Interviewer: Which residue stands out at this site on the cell division protein ZapA?

Designer: A small serine at the end of a helix, which several side chains of our nanobody gather around. The structures and outcomes here are all computed predictions, with no assay behind them.

Interviewer: The target reads: MSSRVELTLLGQTLTVRTEASEGYVRTLARYLETRVATLHESGVQDPSKALLLAALDITDELFRAREDKDKTAGDVGARLGALLTLLEQATPKPP

The starting nanobody reads: DVQLQASGGGSVQAGGSLRLSCVASQNISRFYVLGWYRQVPGSQRERVALIMSSRTDYAGSVEGRFTISRDNAKNSIYLQMNNLKPEDSAVYYCRALNENSYWGQGTQVTVSS

Predicted structure:
Amino acid sequence: MSSRVELTLLGQTLTVRTEASEGYVRTLARYLETRVATLHESGVQDPSKALLLAALDITDELFRAREDKDKTAGDVGARLGALLTLLEQATPKPP
Amino acid sequence: DVQLQASGGGSVQAGGSLRLSCVASQNISRFYVLGWYRQVPGSQRERVALIMSSRTDYAGSVEGRFTISRDNAKNSIYLQMNNLKPEDSAVYYCRALNENSYWGQGTQVTVSS
Repeated sequence: MSSRVELTLLGQTLTVRTEASEGYVRTLARYLETRVATLHESGVQDPSKALLLAALDITDELFRAREDKDKTAGDVGARLGALLTLLEQATPKPP
Repeated sequence: DVQLQASGGGSVQAGGSLRLSCVASQNISRFYVLGWYRQVPGSQRERVALIMSSRTDYAGSVEGRFTISRDNAKNSIYLQMNNLKPEDSAVYYCRALNENSYWGQGTQVTVSS
């Protein structure tokens, strides 16, 4: 069931239709605003530039997080493969 | 609480090099922006160099001469300063930013002509 969340994000009024909770959507908005505010505080004063750079940083962090998850899954697969090889060697059965 | 300890300042002749270090008391990967700023007496602190997850950013006056870097294993950030000029003389401060802002105590750089 979808809901409508009205929020102010970086000075813009937005209406978002979502099946996520209102609290979750507001958490996403606050996080984005925090990232932009951090860049402003650091010295990036152009609002449009700060938004674009915050988005780039968040996107980079997302891709790094996905890569770490994929690497962990691959490690488990490699360990299972090695175990299966050892079991085949230790208990050889004719096919 | 995060504590930042800056070091590596000193006196050098124009054209020389210095390397500043800043050690954090906590894991630096928790910050969105790490950087170096500088201040001369009577002026506001100015941005020198920033390092973020995807990029670095430099003040125009130091671009090509200064290099910011980080070492997460040592909880440290660095500023390599080459081809120093007298106008680079200032107190240099490291900074770490997330929802909060934390400053180091500063280290003096003096460049003589």

Numbering is sequential along each chain, not by an antibody scheme. What about p.Ser53Thr, in CDR2?

Designer: Binder Ser53 hydrogen-bonds to target Asp60 and, through backbone, to Arg64. Predicted affinity is far lower with threonine. No reliable pose emerges; perhaps the added methyl fits poorly in this setting.

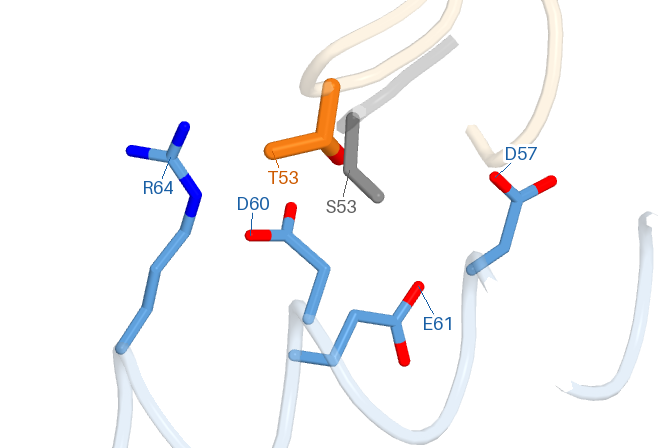
The p.Ser53Thr site near target Asp60 and Arg64, with the old side chain gray, the new orange and target residues blue. Here and below, any dashes link polar atoms that lie close in one sampled model; the text follows the consensus of the predictions, so the two can differ.

Interviewer: And p.Tyr32Arg, in CDR1?

Designer: Tyr32 rests against target Arg35 and Thr38. The mutant is a poorer predicted binder. Its placement is uncertain, but a positive charge beside Arg35 may be unwelcome.

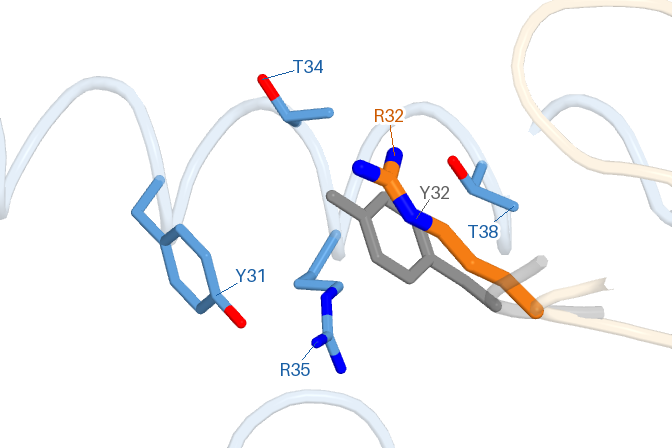
Mutation p.Tyr32Arg beside target Arg35 and Thr38.

Interviewer: What does p.Leu50Tyr do?

Designer: Leu50, in CDR2, touches that serine, target Ser42. The predicted loss is large, with no dependable pose. The ring is probably too bulky.

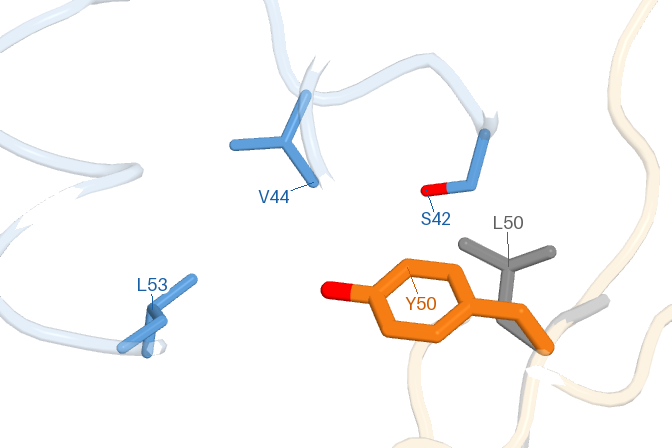
Mutation p.Leu50Tyr, overlaid on the earlier pose, near target Ser42.

Interviewer: How about p.Ser53Arg?

Designer: Giving up serine's bonds to target Asp60 and Arg64 is predicted to be tolerated, without displacing the running best. The arginine sits near the like-charged Arg64, and binder Ser54 stops packing against Asp60. New contacts may compensate: binder Arg47 meets target Gly43, and binder Asp57 forms a salt bridge with target Lys49.

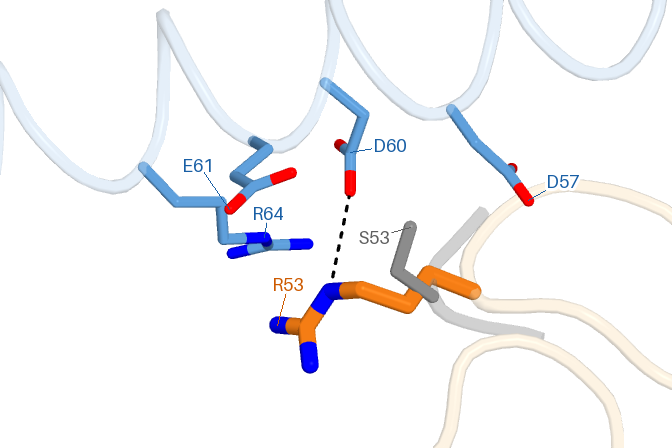
Mutation p.Ser53Arg near target Asp60 and Arg64.

Interviewer: And p.Tyr32Val?

Designer: This removes the ring lying on target Arg35 and Thr38, and predicted affinity is lower. The pose is unresolved, though valine plausibly covers too little surface.

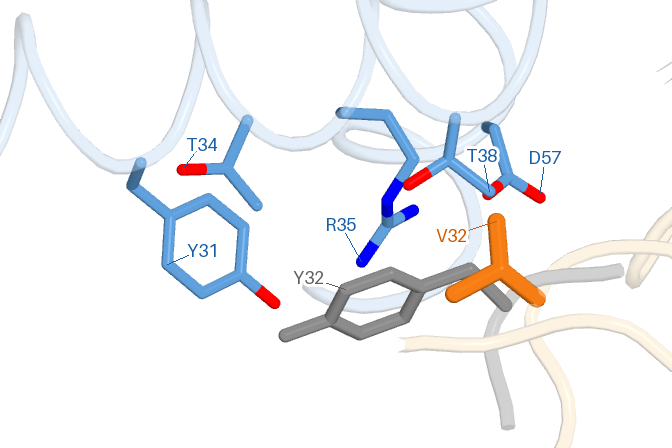
Mutation p.Tyr32Val beside target Arg35 and Thr38.

Interviewer: In CDR3, what about p.Leu97Ile?

Designer: Leu97 nestles among target Thr38, Glu41 and Ser42. The change is predicted to be severely damaging, leaving no credible pose. Isoleucine is equally hydrophobic but branches nearer the backbone, so shape probably matters.

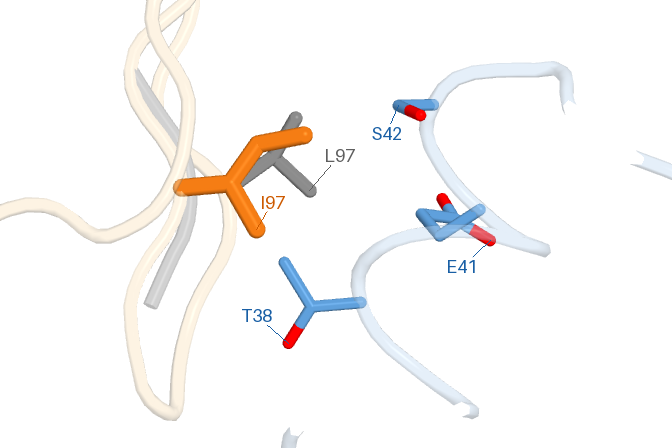
Mutation p.Leu97Ile, overlaid on the earlier pose, by target Thr38, Glu41 and Ser42.

Interviewer: And p.Arg95Lys?

Designer: Arg95, also in CDR3, engages target Glu41 through packing, a salt bridge and a hydrogen bond to its backbone. Lysine makes a much poorer predicted binder, with no settled pose. It keeps the charge but presumably cannot reach side chain and backbone together as arginine's broad guanidinium group does.

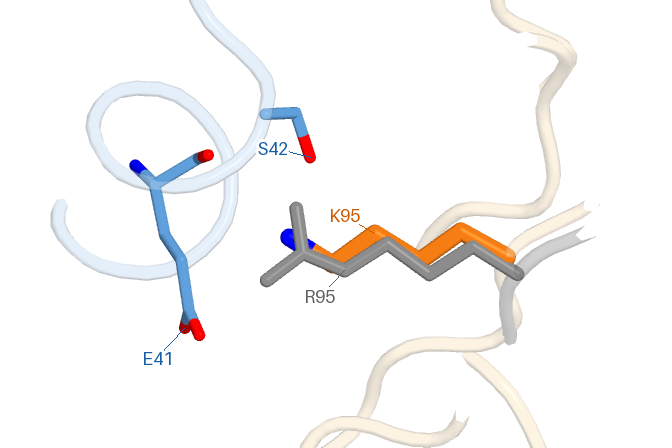
Mutation p.Arg95Lys near target Glu41 and Ser42.

Interviewer: What if p.Ser53Arg is paired with p.Leu97Gly?

Designer: Ser53 bonds to target Asp60 and Arg64, while Leu97 covers Thr38, Glu41 and Ser42. The modelled interface deteriorates sharply, and the binder cannot be placed reliably. Since p.Ser53Arg alone is neutral, losing the leucine is the likely cause.

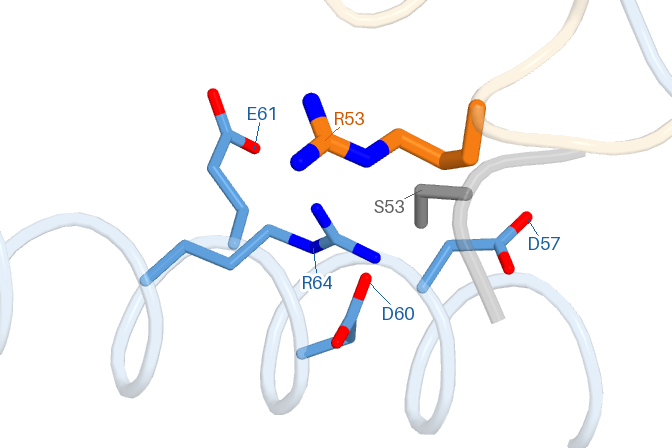
The pair's p.Ser53Arg mutation near target Asp60 and Arg64.

Interviewer: And p.Leu50Ile with p.Ser53Thr?

Designer: Leu50 touches target Ser42, and Ser53 bonds to Asp60 and Arg64. Together the mutations bring a predicted gain, and this mutant becomes the running best. Ile50 still touches Ser42, while Thr53 hydrogen-bonds to target Asp57 through side chain and backbone and leans on Asp60 and Arg64.

Binder Met52 now meets target Leu53 and Asp57, and binder Arg47 reaches Gly43, although binder Ser54 and Arg55 lose some contacts. CDR2 seems to reseat itself. Threonine alone is predicted to be damaging and isoleucine is never tried alone, so the credit belongs to the pair.

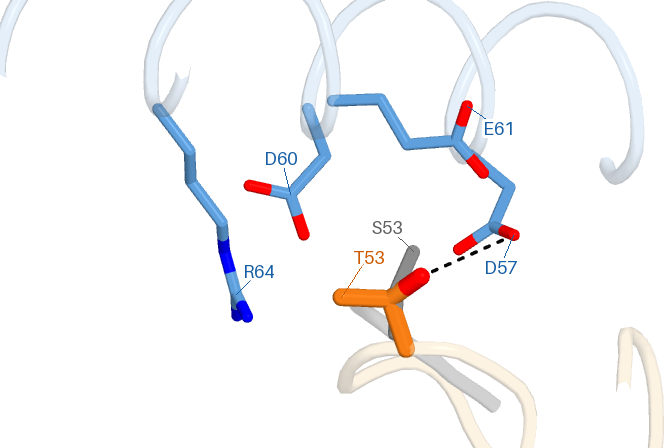
The pair's p.Ser53Thr mutation near target Asp57, Asp60 and Arg64.

Interviewer: On that background, what does p.Ser29Leu do?

Designer: Ser29, in CDR1, has no lasting contact with the target. The mutant is a better predicted binder and takes over as the running best. Leu29 makes no steady contact either, though binder Asn98 recovers a backbone hydrogen bond to target Thr38 that the starting design has. The contacts don't explain how.

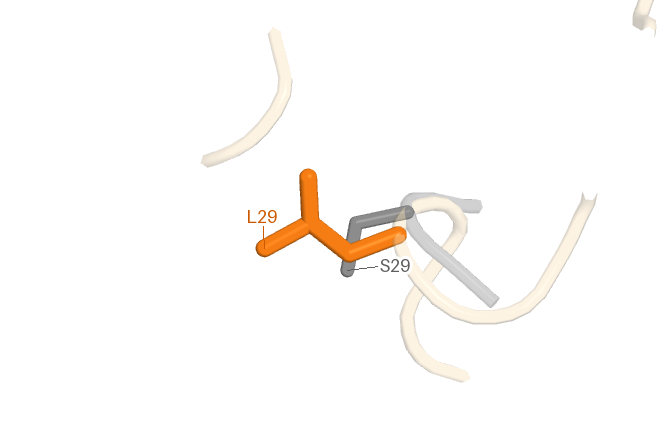
Mutation p.Ser29Leu, with no target residue close enough to draw.

Interviewer: What about p.Leu97Arg?

Designer: Leucine still lies against target Thr38, Glu41 and Ser42. Predicted affinity is much lower, and no trustworthy pose remains. Even with Glu41 nearby, a long, charged side chain apparently cannot reproduce leucine's fit.

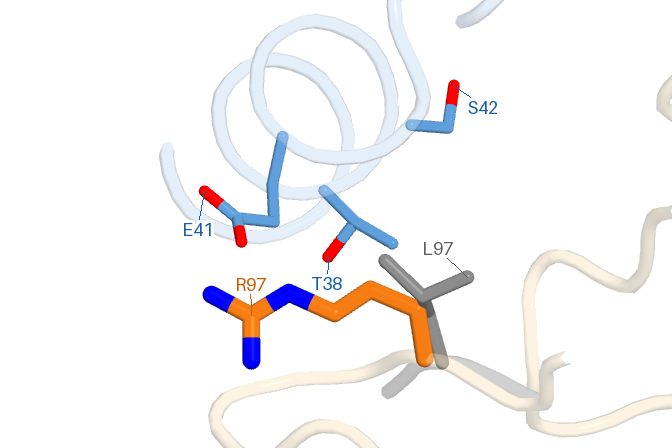
Mutation p.Leu97Arg, overlaid on the earlier pose, by target Thr38, Glu41 and Ser42.

Interviewer: And p.Tyr32Gln?

Designer: Replacing the ring on target Arg35 and Thr38 gives a predicted loss. Glutamine touches both and adds a hydrogen bond to Thr38, but binder Asn98 loses its bond to Thr38, and binder Glu99 leaves target Thr34. Tyrosine may help position CDR3.

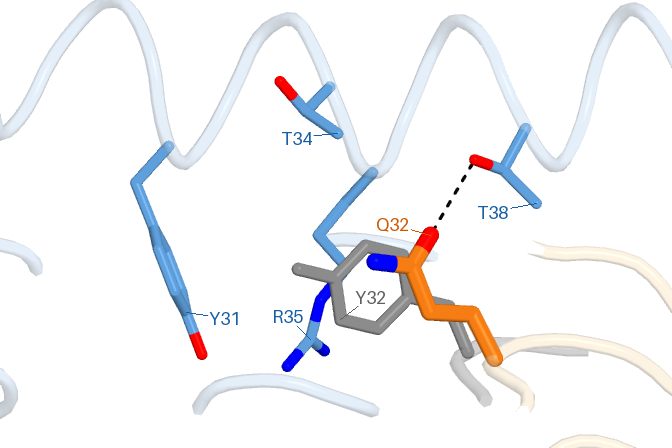
Mutation p.Tyr32Gln beside target Arg35 and Thr38.

Interviewer: How does p.Ser54Gln fare?

Designer: Ser54, in CDR2, hydrogen-bonds to target Asp60. Glutamine is predicted to be highly damaging. There is no firm pose to inspect, but it may be too long for that bond.

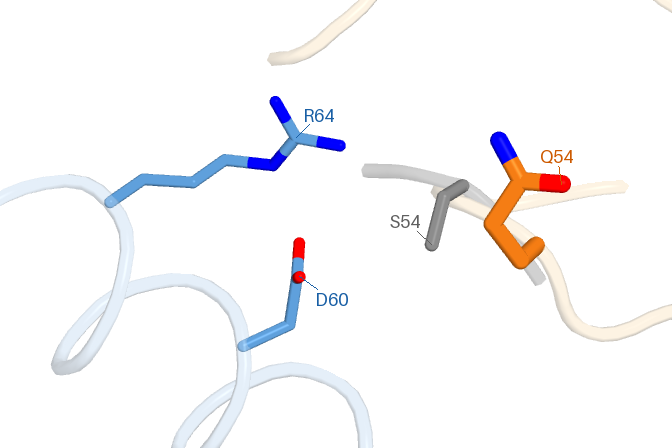
Mutation p.Ser54Gln near target Asp60 and Arg64.

Interviewer: And p.Met52Thr?

Designer: Met52, in CDR2, spans target Leu39, Leu53 and Asp57. The modelled interface deteriorates. Threonine touches and hydrogen-bonds to Asp57 but misses both leucines. Binder Thr53 shifts its bonds from Asp57 to Asp60 and Arg64, binder Ser54 bonds to Asp57, and binder Val33 loses Leu39. The polar gains apparently cannot replace hydrophobic packing.

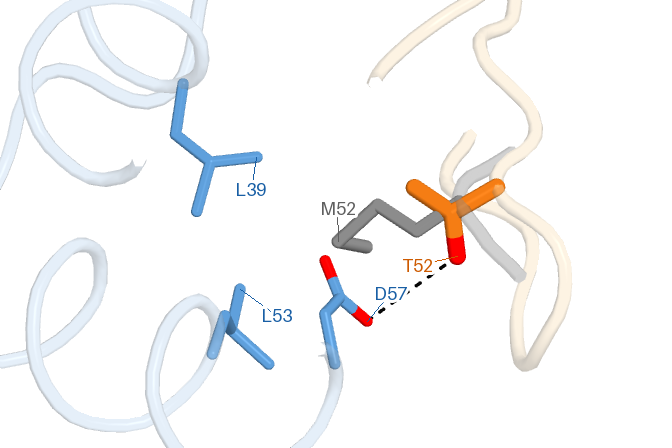
Mutation p.Met52Thr near target Leu39, Leu53 and Asp57.

Interviewer: What about p.Met52His?

Designer: Methionine again starts against target Leu39, Leu53 and Asp57. This mutant is a far poorer predicted binder, without a convincing pose. A rigid, polar ring probably suits the leucines less than a flexible, nonpolar chain.

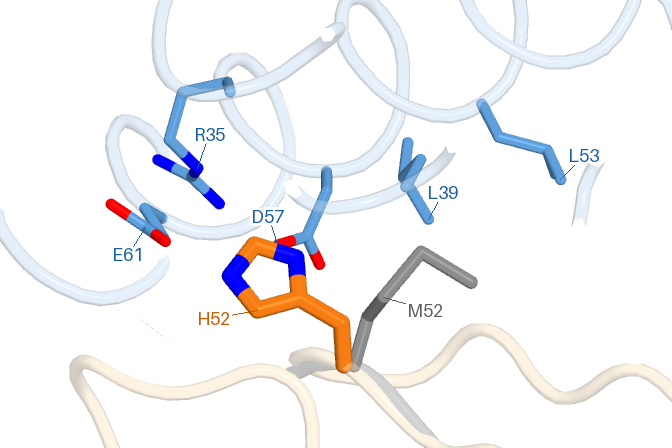
Mutation p.Met52His, overlaid on the earlier pose, near target Leu39, Leu53 and Asp57.

Interviewer: And p.Tyr32Asp?

Designer: Tyrosine covers target Arg35 and Thr38, and exchanging it causes a large predicted loss. Aspartate forms a salt bridge with Arg35, but leaves Thr38 and lies near the target's negative Glu61. Binder Arg47 gains a bond to the backbone of target Gly43, while binder Val33, Asn98 and Glu99 lose contacts. Repulsion and lost packing seem to outweigh the bridge.

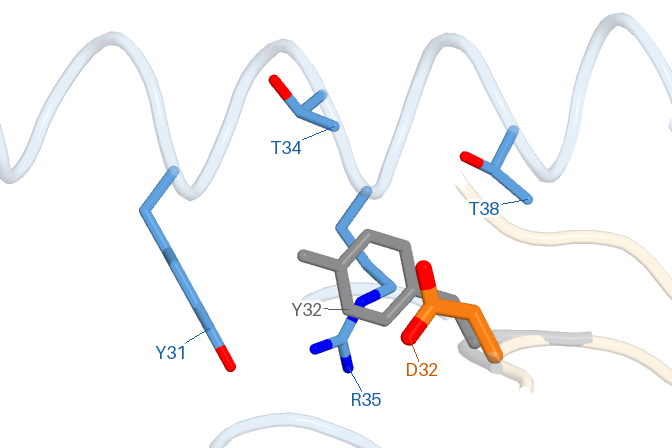
Mutation p.Tyr32Asp beside target Arg35 and Thr38.

Interviewer: What does p.Arg55Leu do?

Designer: Arg55, in CDR2, begins with a salt bridge to target Asp57, but in the running best it only rests on target Leu56. The mutation is predicted to be advantageous and is kept. Leucine holds the same contact, and a nonpolar partner likely suits Leu56 better than an unpaired charge.

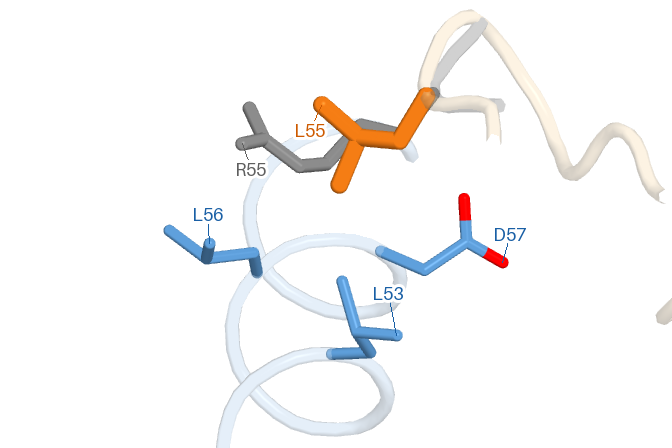
Mutation p.Arg55Leu near target Leu53, Leu56 and Asp57.

Interviewer: Which design is best overall?

Designer: The one carrying p.Ser29Leu, p.Leu50Ile, p.Ser53Thr and p.Arg55Leu. It is a far better predicted binder than the start, with a confidently modelled interface.

Its sequence is: DVQLQASGGGSVQAGGSLRLSCVASQNILRFYVLGWYRQVPGSQRERVAIIMTSLTDYAGSVEGRFTISRDNAKNSIYLQMNNLKPEDSAVYYCRALNENSYWGQGTQVTVSS

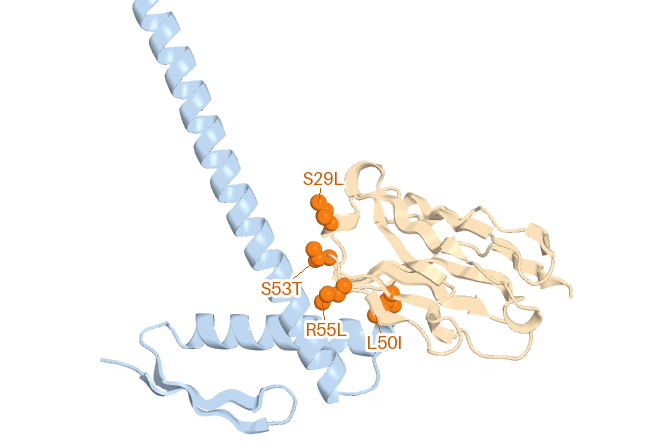
The final complex, with the target pale blue, the binder pale orange and the changed side chains as orange spheres.

Interviewer: So what does this target want?

Designer: Along the helix bearing target Arg35, Thr38, Glu41 and Ser42, the predictions favor keeping the binder's aromatic Tyr32, the guanidinium of Arg95 and the particular shape of Leu97. Binder Val33, Tyr37 and Ile50 complete the enclosure of Ser42.

Against target Leu39, Leu53 and Leu56, they favor nonpolar side chains: binder Met52 and Leu55. Target Asp57 and Asp60 suit the small hydroxyl residues Thr53 and Ser54, with Thr53 favored only alongside Ile50. Binder Leu29 seems to help indirectly.

They disfavor a bulky ring at binder position 50, a longer side chain at 54, and trading packing at 32 or 52 for a hydrogen bond or salt bridge. Even conservative swaps at 95 and 97 are predicted to be costly.